# Designing a minibinder against a DUF1844 domain-containing protein

The target was a DUF1844 domain-containing protein.

Target sequence: MSQEPSTKDEQLFIYLVGTFQSSAWVALGKAKNPMTDKIERNLDQASFYIDLLDMMQTKMKGNLTEYEEQVLINAVSDLKLNYIEEKKKPDESSEPEQETKQSSEDKSGEEE

Starting binder: HMSEEERLRRRIKRRIRRRLIRALRRIREEAKEKAEKLLAKAEAEGNEEAKMLISMAPFLIEALLIQLAINVHRANQ

Nothing was measured in a laboratory: all structures and outcomes here are computed predictions.

## Design 1: F59M and L65R

For the F59M/L65R variant, predicted binding fell far below that of the starting design. In the binder's second helix, Phe59 had packed against target Gln45, Phe48 and Tyr49, and Leu65 against target Met35. The variant had no reliable pose, but losing an aromatic ring and putting a charge beside methionine were both plausible liabilities.

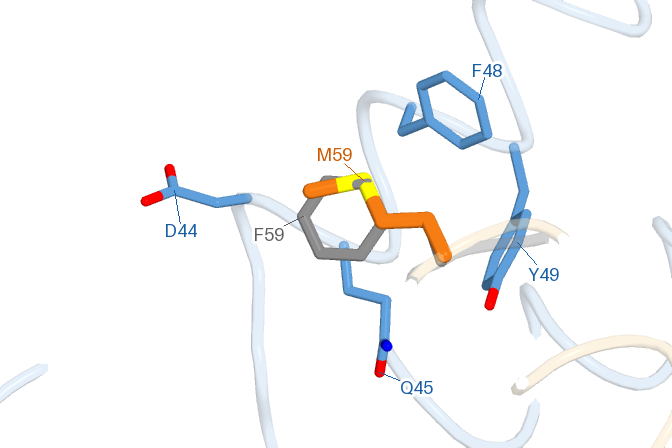
F59M with target Asp44, Gln45, Phe48 and Tyr49; close-ups show old side chains in gray, new ones in orange and target residues in blue. These views use one predicted model apiece and draw its polar contacts as dashes; the discussion ignores those that don't recur across predictions.

## Design 2: E62P and Q67K

Put simply, E62P and Q67K were predicted to make the binder stick much less tightly. Glu62 had hydrogen-bonded to target Asn33, and Gln67 had rested on target Tyr15 and Thr19. No convincing complex emerged. Proline lacks a backbone amide hydrogen and may have distorted the second helix, though the lysine could also have contributed.

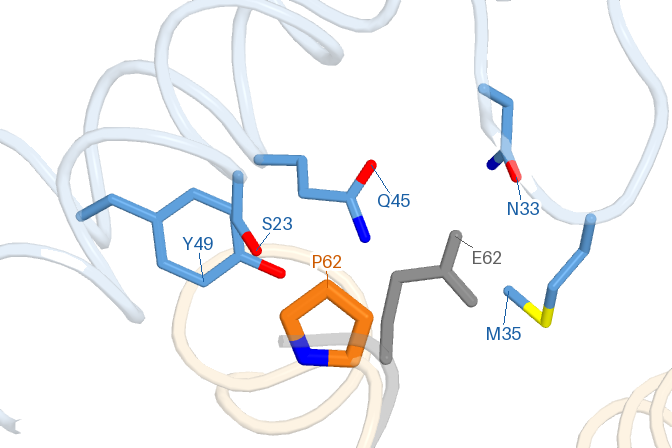
E62P laid onto the earlier pose, with target Ser23, Asn33, Met35, Gln45 and Tyr49.

## Design 3: F59Q, L60I and Q67H

When introduced together, F59Q, L60I and Q67H impaired predicted binding. Gln59 kept the backbone hydrogen bond to target Tyr49, but packed only on Phe48. Ile60 preserved leucine's contacts with target Phe20 and Phe48. His67 added packing on target Gly18 and hydrogen bonds to Thr19, which binder Leu64 now also packed against. I suspect these gains could not repay the loss of phenylalanine's broad nonpolar face.

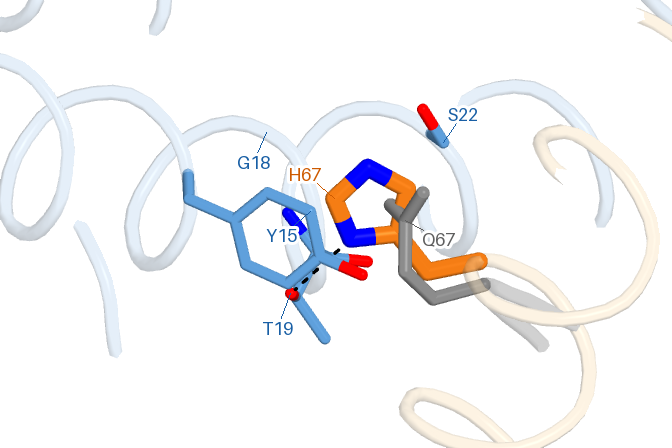
Q67H with target Tyr15, Gly18, Thr19 and Ser22.

## Design 4: L64Y and I66Y

The modelling suggested that L64Y and I66Y severely hindered recognition of the target. Leu64 had only grazed target Thr19, whereas Ile66 had nestled against target Ser23, Val26 and Pro34. The variant could not be placed with confidence; a bulky tyrosine may not have fitted the space isoleucine occupied.

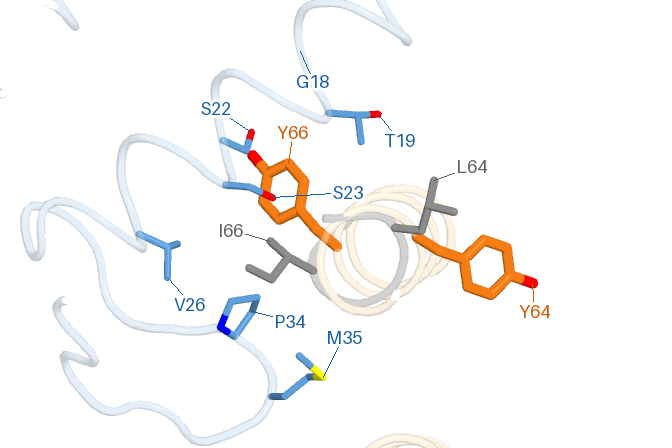
I66Y and L64Y laid onto the earlier pose, with target Gly18, Thr19, Ser22, Ser23, Val26, Pro34 and Met35.

## Design 5: N71D and H73R

When N71D and H73R were introduced, predicted binding improved. Near the end of the binder's second helix, Asp71 retained asparagine's hydrogen bond to target Tyr15. Arg73 kept histidine's hydrogen bond to the backbone of target Pro34, and added packing on that proline and a salt bridge to Asp37. A long, positive side chain suits this acidic loop and was the likelier contributor, although neither substitution was tested alone. This became the working design.

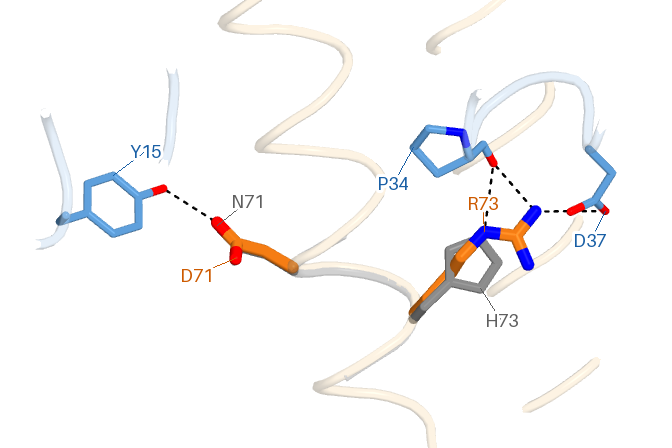
H73R and N71D with target Tyr15, Pro34 and Asp37.

## Design 6: E62F, Q67F and I70M

With E62F, Q67F and I70M, the computed result was a large loss relative to the working design. Aromatic rings replaced the polar side chains facing target Asn33, Tyr15 and Thr19, and a flexible methionine replaced the isoleucine on target Pro34. Crowding or lost hydrogen bonding could have been responsible, but there was no trustworthy pose to inspect.

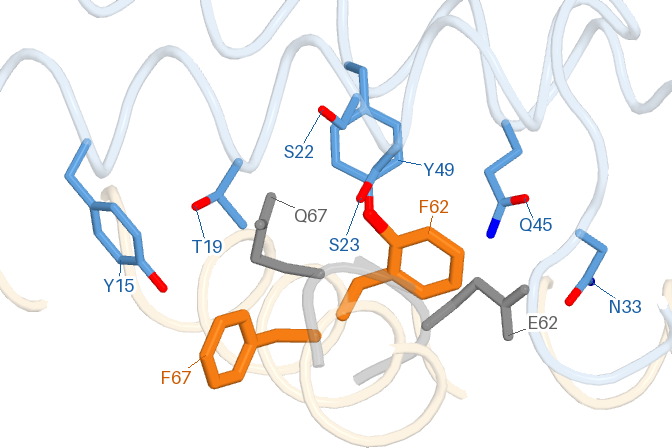
E62F and Q67F with target Tyr15, Thr19, Ser22, Ser23, Asn33, Gln45 and Tyr49.

## Design 7: M56F, E62M and R73V

M56F, E62M and R73V were expected to loosen the binder's hold greatly. Met56 had packed on target Phe48. Methionine was a poor substitute for Glu62 as a hydrogen-bond partner to target Asn33, and valine could not reproduce Arg73's salt bridge to target Asp37. With the pose unresolved, these remained possible explanations only.

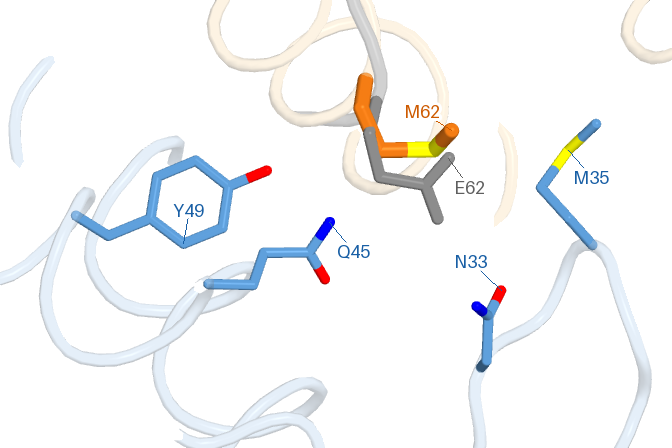
E62M with target Asn33, Met35, Gln45 and Tyr49.

## Design 8: R28K and L60M

In this binder, R28K and L60M sharply impaired modelled binding. Arg28, in the first helix, had packed on target Met35 and formed a salt bridge with Glu40; Lys28 made no lasting contact. Met60 packed on target Thr19 and Phe20 instead of Phe20 and Phe48, and the binder adopted a different pose. Preserving charge at one position and hydrophobicity at the other was apparently not enough.

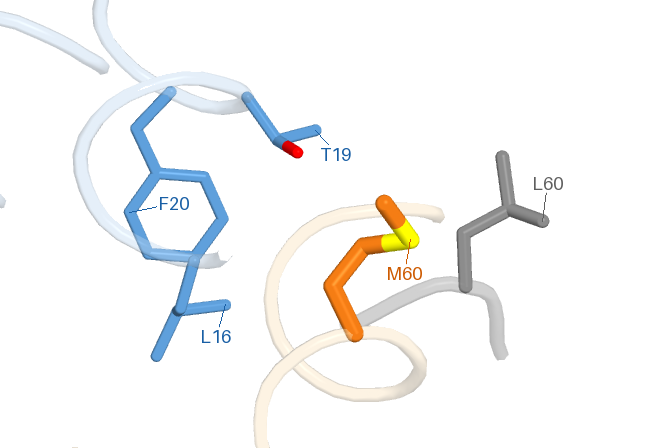
L60M with target Leu16, Thr19 and Phe20, the old binder laid onto the new pose.

## Design 9: R28T and F59T

The prediction for R28T and F59T was much poorer recognition, with no dependable pose. Threonine is short and uncharged, so it probably could neither reach target Glu40 as Arg28 had nor cover target Gln45, Phe48 and Tyr49 as Phe59 had.

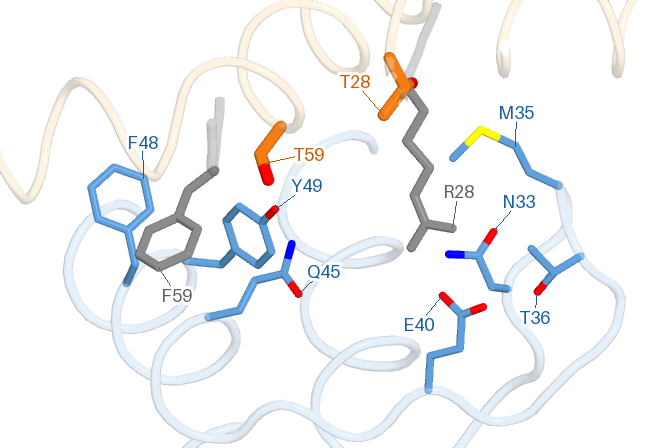
F59T and R28T laid onto the earlier pose, with target Asn33, Met35, Thr36, Glu40, Gln45, Phe48 and Tyr49.

## Design 10: R74M and N76Y

Once R74M and N76Y entered the working design, computed binding improved. Both lay at the C-terminal end of the second helix, and neither position engaged the target consistently before or after. The contacts did not explain the gain, but both substitutions were carried forward.

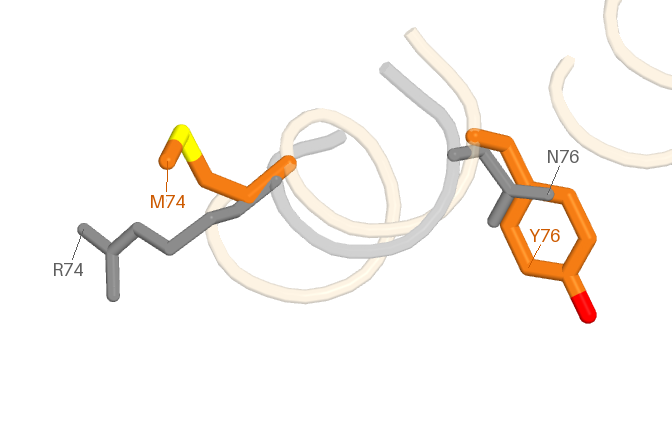
R74M and N76Y, with no target residue close enough to draw.

## Design 11: R26E and N47D

The R26E/N47D variant showed roughly the same predicted binding as the working design. Position 26, in the binder's first helix, and position 47, in its connecting loop, made no persistent target contact in either form. That probably explained why the extra negative charge was tolerated. Neither substitution was kept.

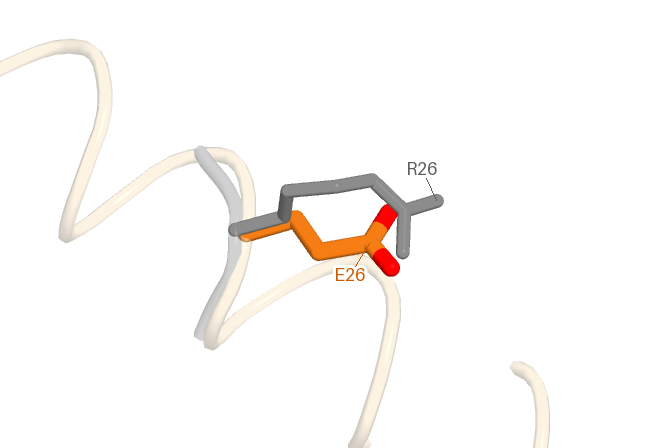
R26E, with no target residue close enough to draw.

## Design 12: L24T, F59E and R73Y

L24T, F59E and R73Y were predicted to make the binder cling far less tightly, and no credible complex was found. Together they shortened the leucine on target Met35, put a charge against target Phe48 and Tyr49, and removed the positive partner of target Asp37. Any of these could have mattered.

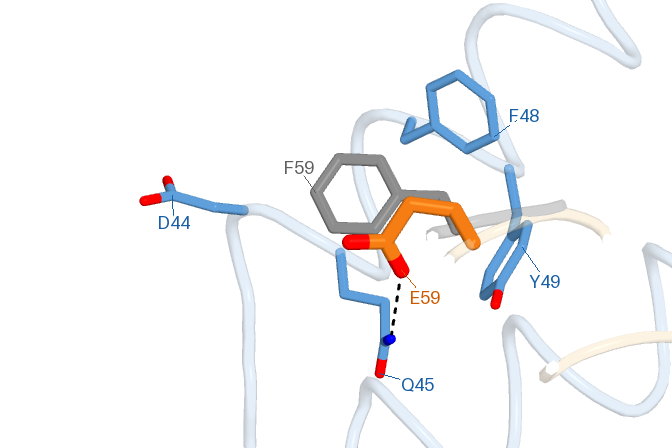
F59E with target Asp44, Gln45, Phe48 and Tyr49.

## Design 13: L64F and R73N

Introducing L64F and R73N had little effect on predicted binding. Where Leu64 had brushed target Thr19, Phe64 packed against Leu16, Thr19 and Phe20. Asn73 lost arginine's hydrogen bond and salt bridge and scarcely reached target Pro34. New nonpolar packing may have offset the lost polar contacts, but the salt bridge was evidently dispensable here. The working design stayed unchanged.

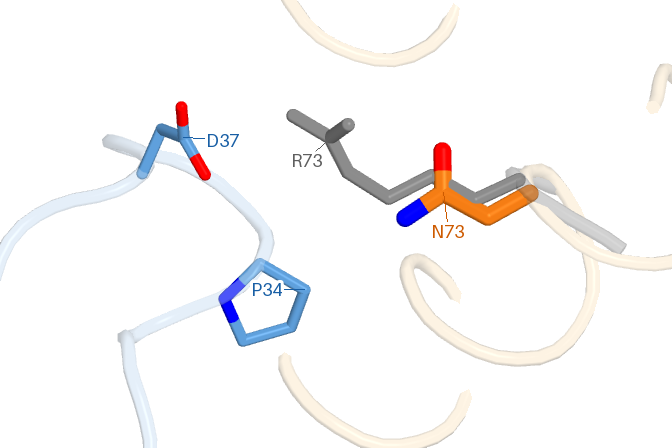
R73N with target Pro34 and Asp37.

## Design 14: L65Y and R73H

The modelling indicated that L65Y and R73H hindered recognition. Tyr65 still packed on target Met35, while His73 retained only the hydrogen bond to the target Pro34 backbone. Elsewhere, binder Leu24 lost its contact with Met35, Arg28 its salt bridge to target Glu40, and Ala63 a backbone hydrogen bond to target Ser23. The larger tyrosine may have nudged the first helix away from the target's loop.

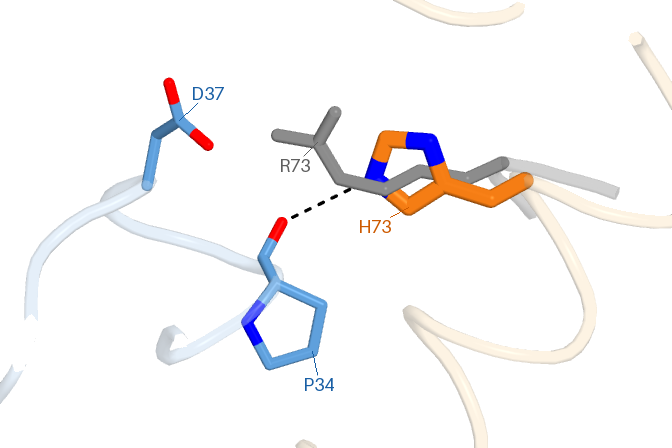
R73H with target Pro34 and Asp37.

## Design 15: M52R, S55T and P58Y

With M52R, S55T and P58Y in place, predicted binding strengthened. None of these positions, early in the second helix, contacted the target steadily before or after. Binder Glu62 switched its hydrogen bond from target Asn33 to Gln45, and Ala63 lost its backbone hydrogen bond to target Ser23. Replacing proline may have regularized the helix, but the contacts offered no clear explanation. All three substitutions joined the working design.

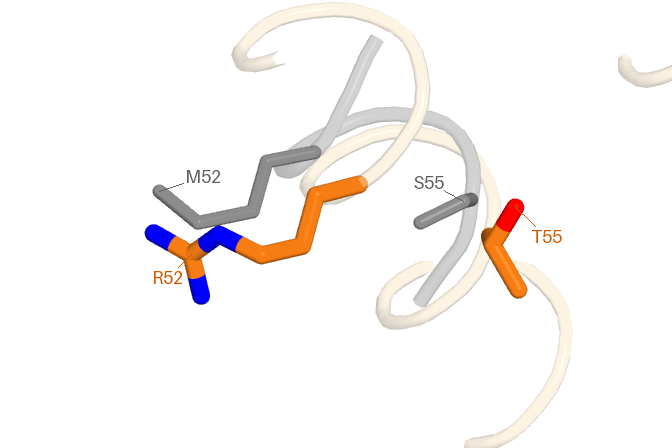
M52R and S55T, the old binder laid onto the new pose, with no target residue close enough to draw.

## Design 16: F59Q, A63L and Q67V

For F59Q, A63L and Q67V, the outcome was a large drop in computed binding. Gln59 again gave up packing on target Gln45 and Tyr49, and Val67 lost target Tyr15. Leu63 added contact with target Ser23 and a backbone hydrogen bond to Tyr49, yet binder Leu60 lost target Phe20 and Glu62 lost its bond to target Gln45. Leucine may have acted as a wedge where alanine had allowed a close approach.

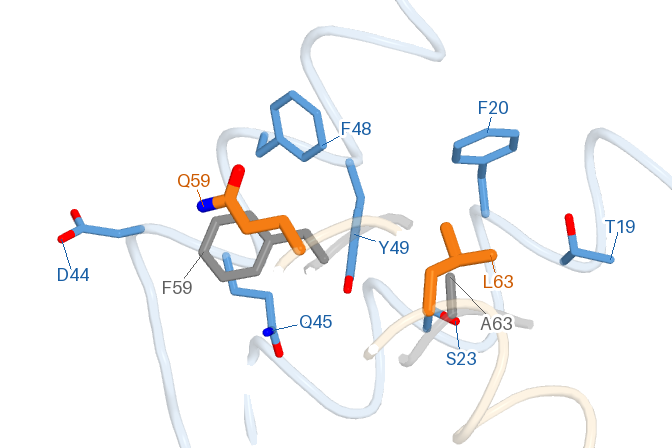
A63L and F59Q with target Thr19, Phe20, Ser23, Asp44, Gln45, Phe48 and Tyr49.

## Design 17: R25K and R28P

R25K and R28P left the binder with a much weaker predicted grip. Lys25 gained a salt bridge to target Asp37, but lost arginine's hydrogen bond to the Met35 backbone and its packing on Thr36. Pro28 still touched target Met35 but could not pair with Glu40, and binder Ile21 lost Met35. Proline may also have bent the first helix.

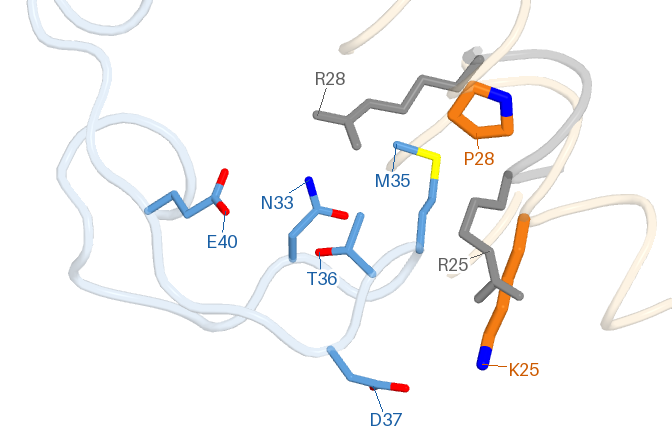
R25K and R28P with target Asn33, Met35, Thr36, Asp37 and Glu40.

## Design 18: I21H and F59L

Added to the working design, I21H and F59L impaired predicted binding. Ile21 had packed on target Met35, whereas His21 merely skimmed Pro34. Leu59 retained all of phenylalanine's partners, which suggested, without proving, that the cost lay at position 21. Binder Asp71 gained packing on target Tyr15, but Glu62 lost its bond to target Gln45 and Arg73 its packing on target Pro34.

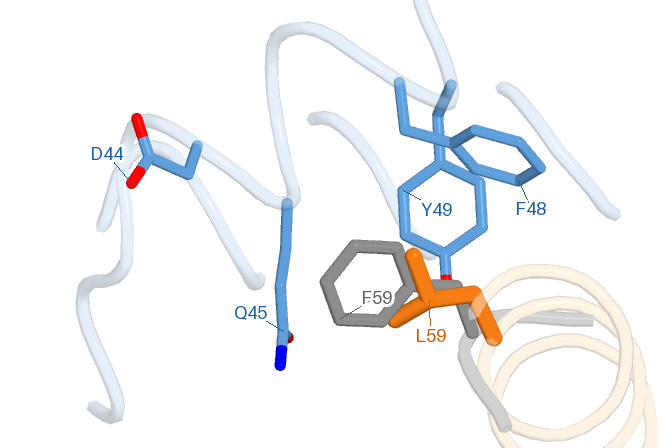
F59L with target Asp44, Gln45, Phe48 and Tyr49.

## What this target wants from a binder

Design 15 was the best overall, carrying M52R, S55T, P58Y, N71D, H73R, R74M and N76Y. Its interface was modelled with confidence, and its predicted binding was far better than at the start.

Final binder: HMSEEERLRRRIKRRIRRRLIRALRRIREEAKEKAEKLLAKAEAEGNEEAKRLITMAYFLIEALLIQLAIDVRMAYQ

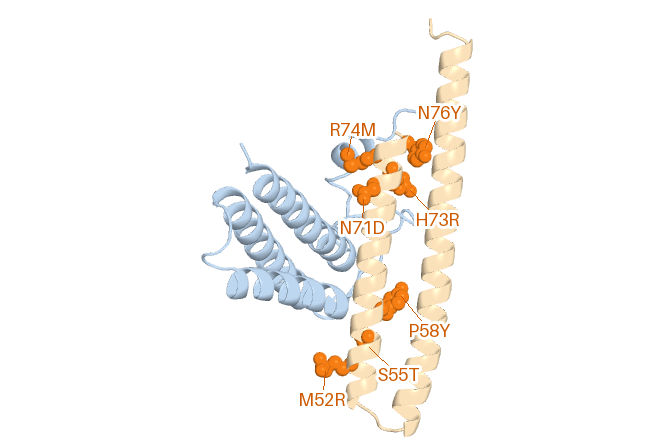
The final complex, with the target in pale blue, the binder in pale orange and the substituted side chains as orange spheres.

The predictions favored nonpolar cover for two target regions. Binder Met56, Phe59, Leu60 and the small Ala63 covered the aromatic patch of Phe20, Phe48 and Tyr49. Binder Ile21, Leu24 and Leu65 gathered around target Met35, while Ile66, Ala69 and Ile70 met Pro34.

Around these, they favored arginines at binder positions 25, 28 and 73, reaching the target loop's backbone, Glu40 and Asp37, although Arg73 was replaceable alongside L64F. Polar Glu62 faced target Gln45, and Gln67 and Asp71 met Tyr15. Positions outside the interface also deserved attention, since two gains came from there.

Because substitutions always came in groups, the cautions are inferences. The predictions argued against polar residues at binder position 59, extra bulk at 63, 65 or 66, replacing Arg28, and new prolines within either helix.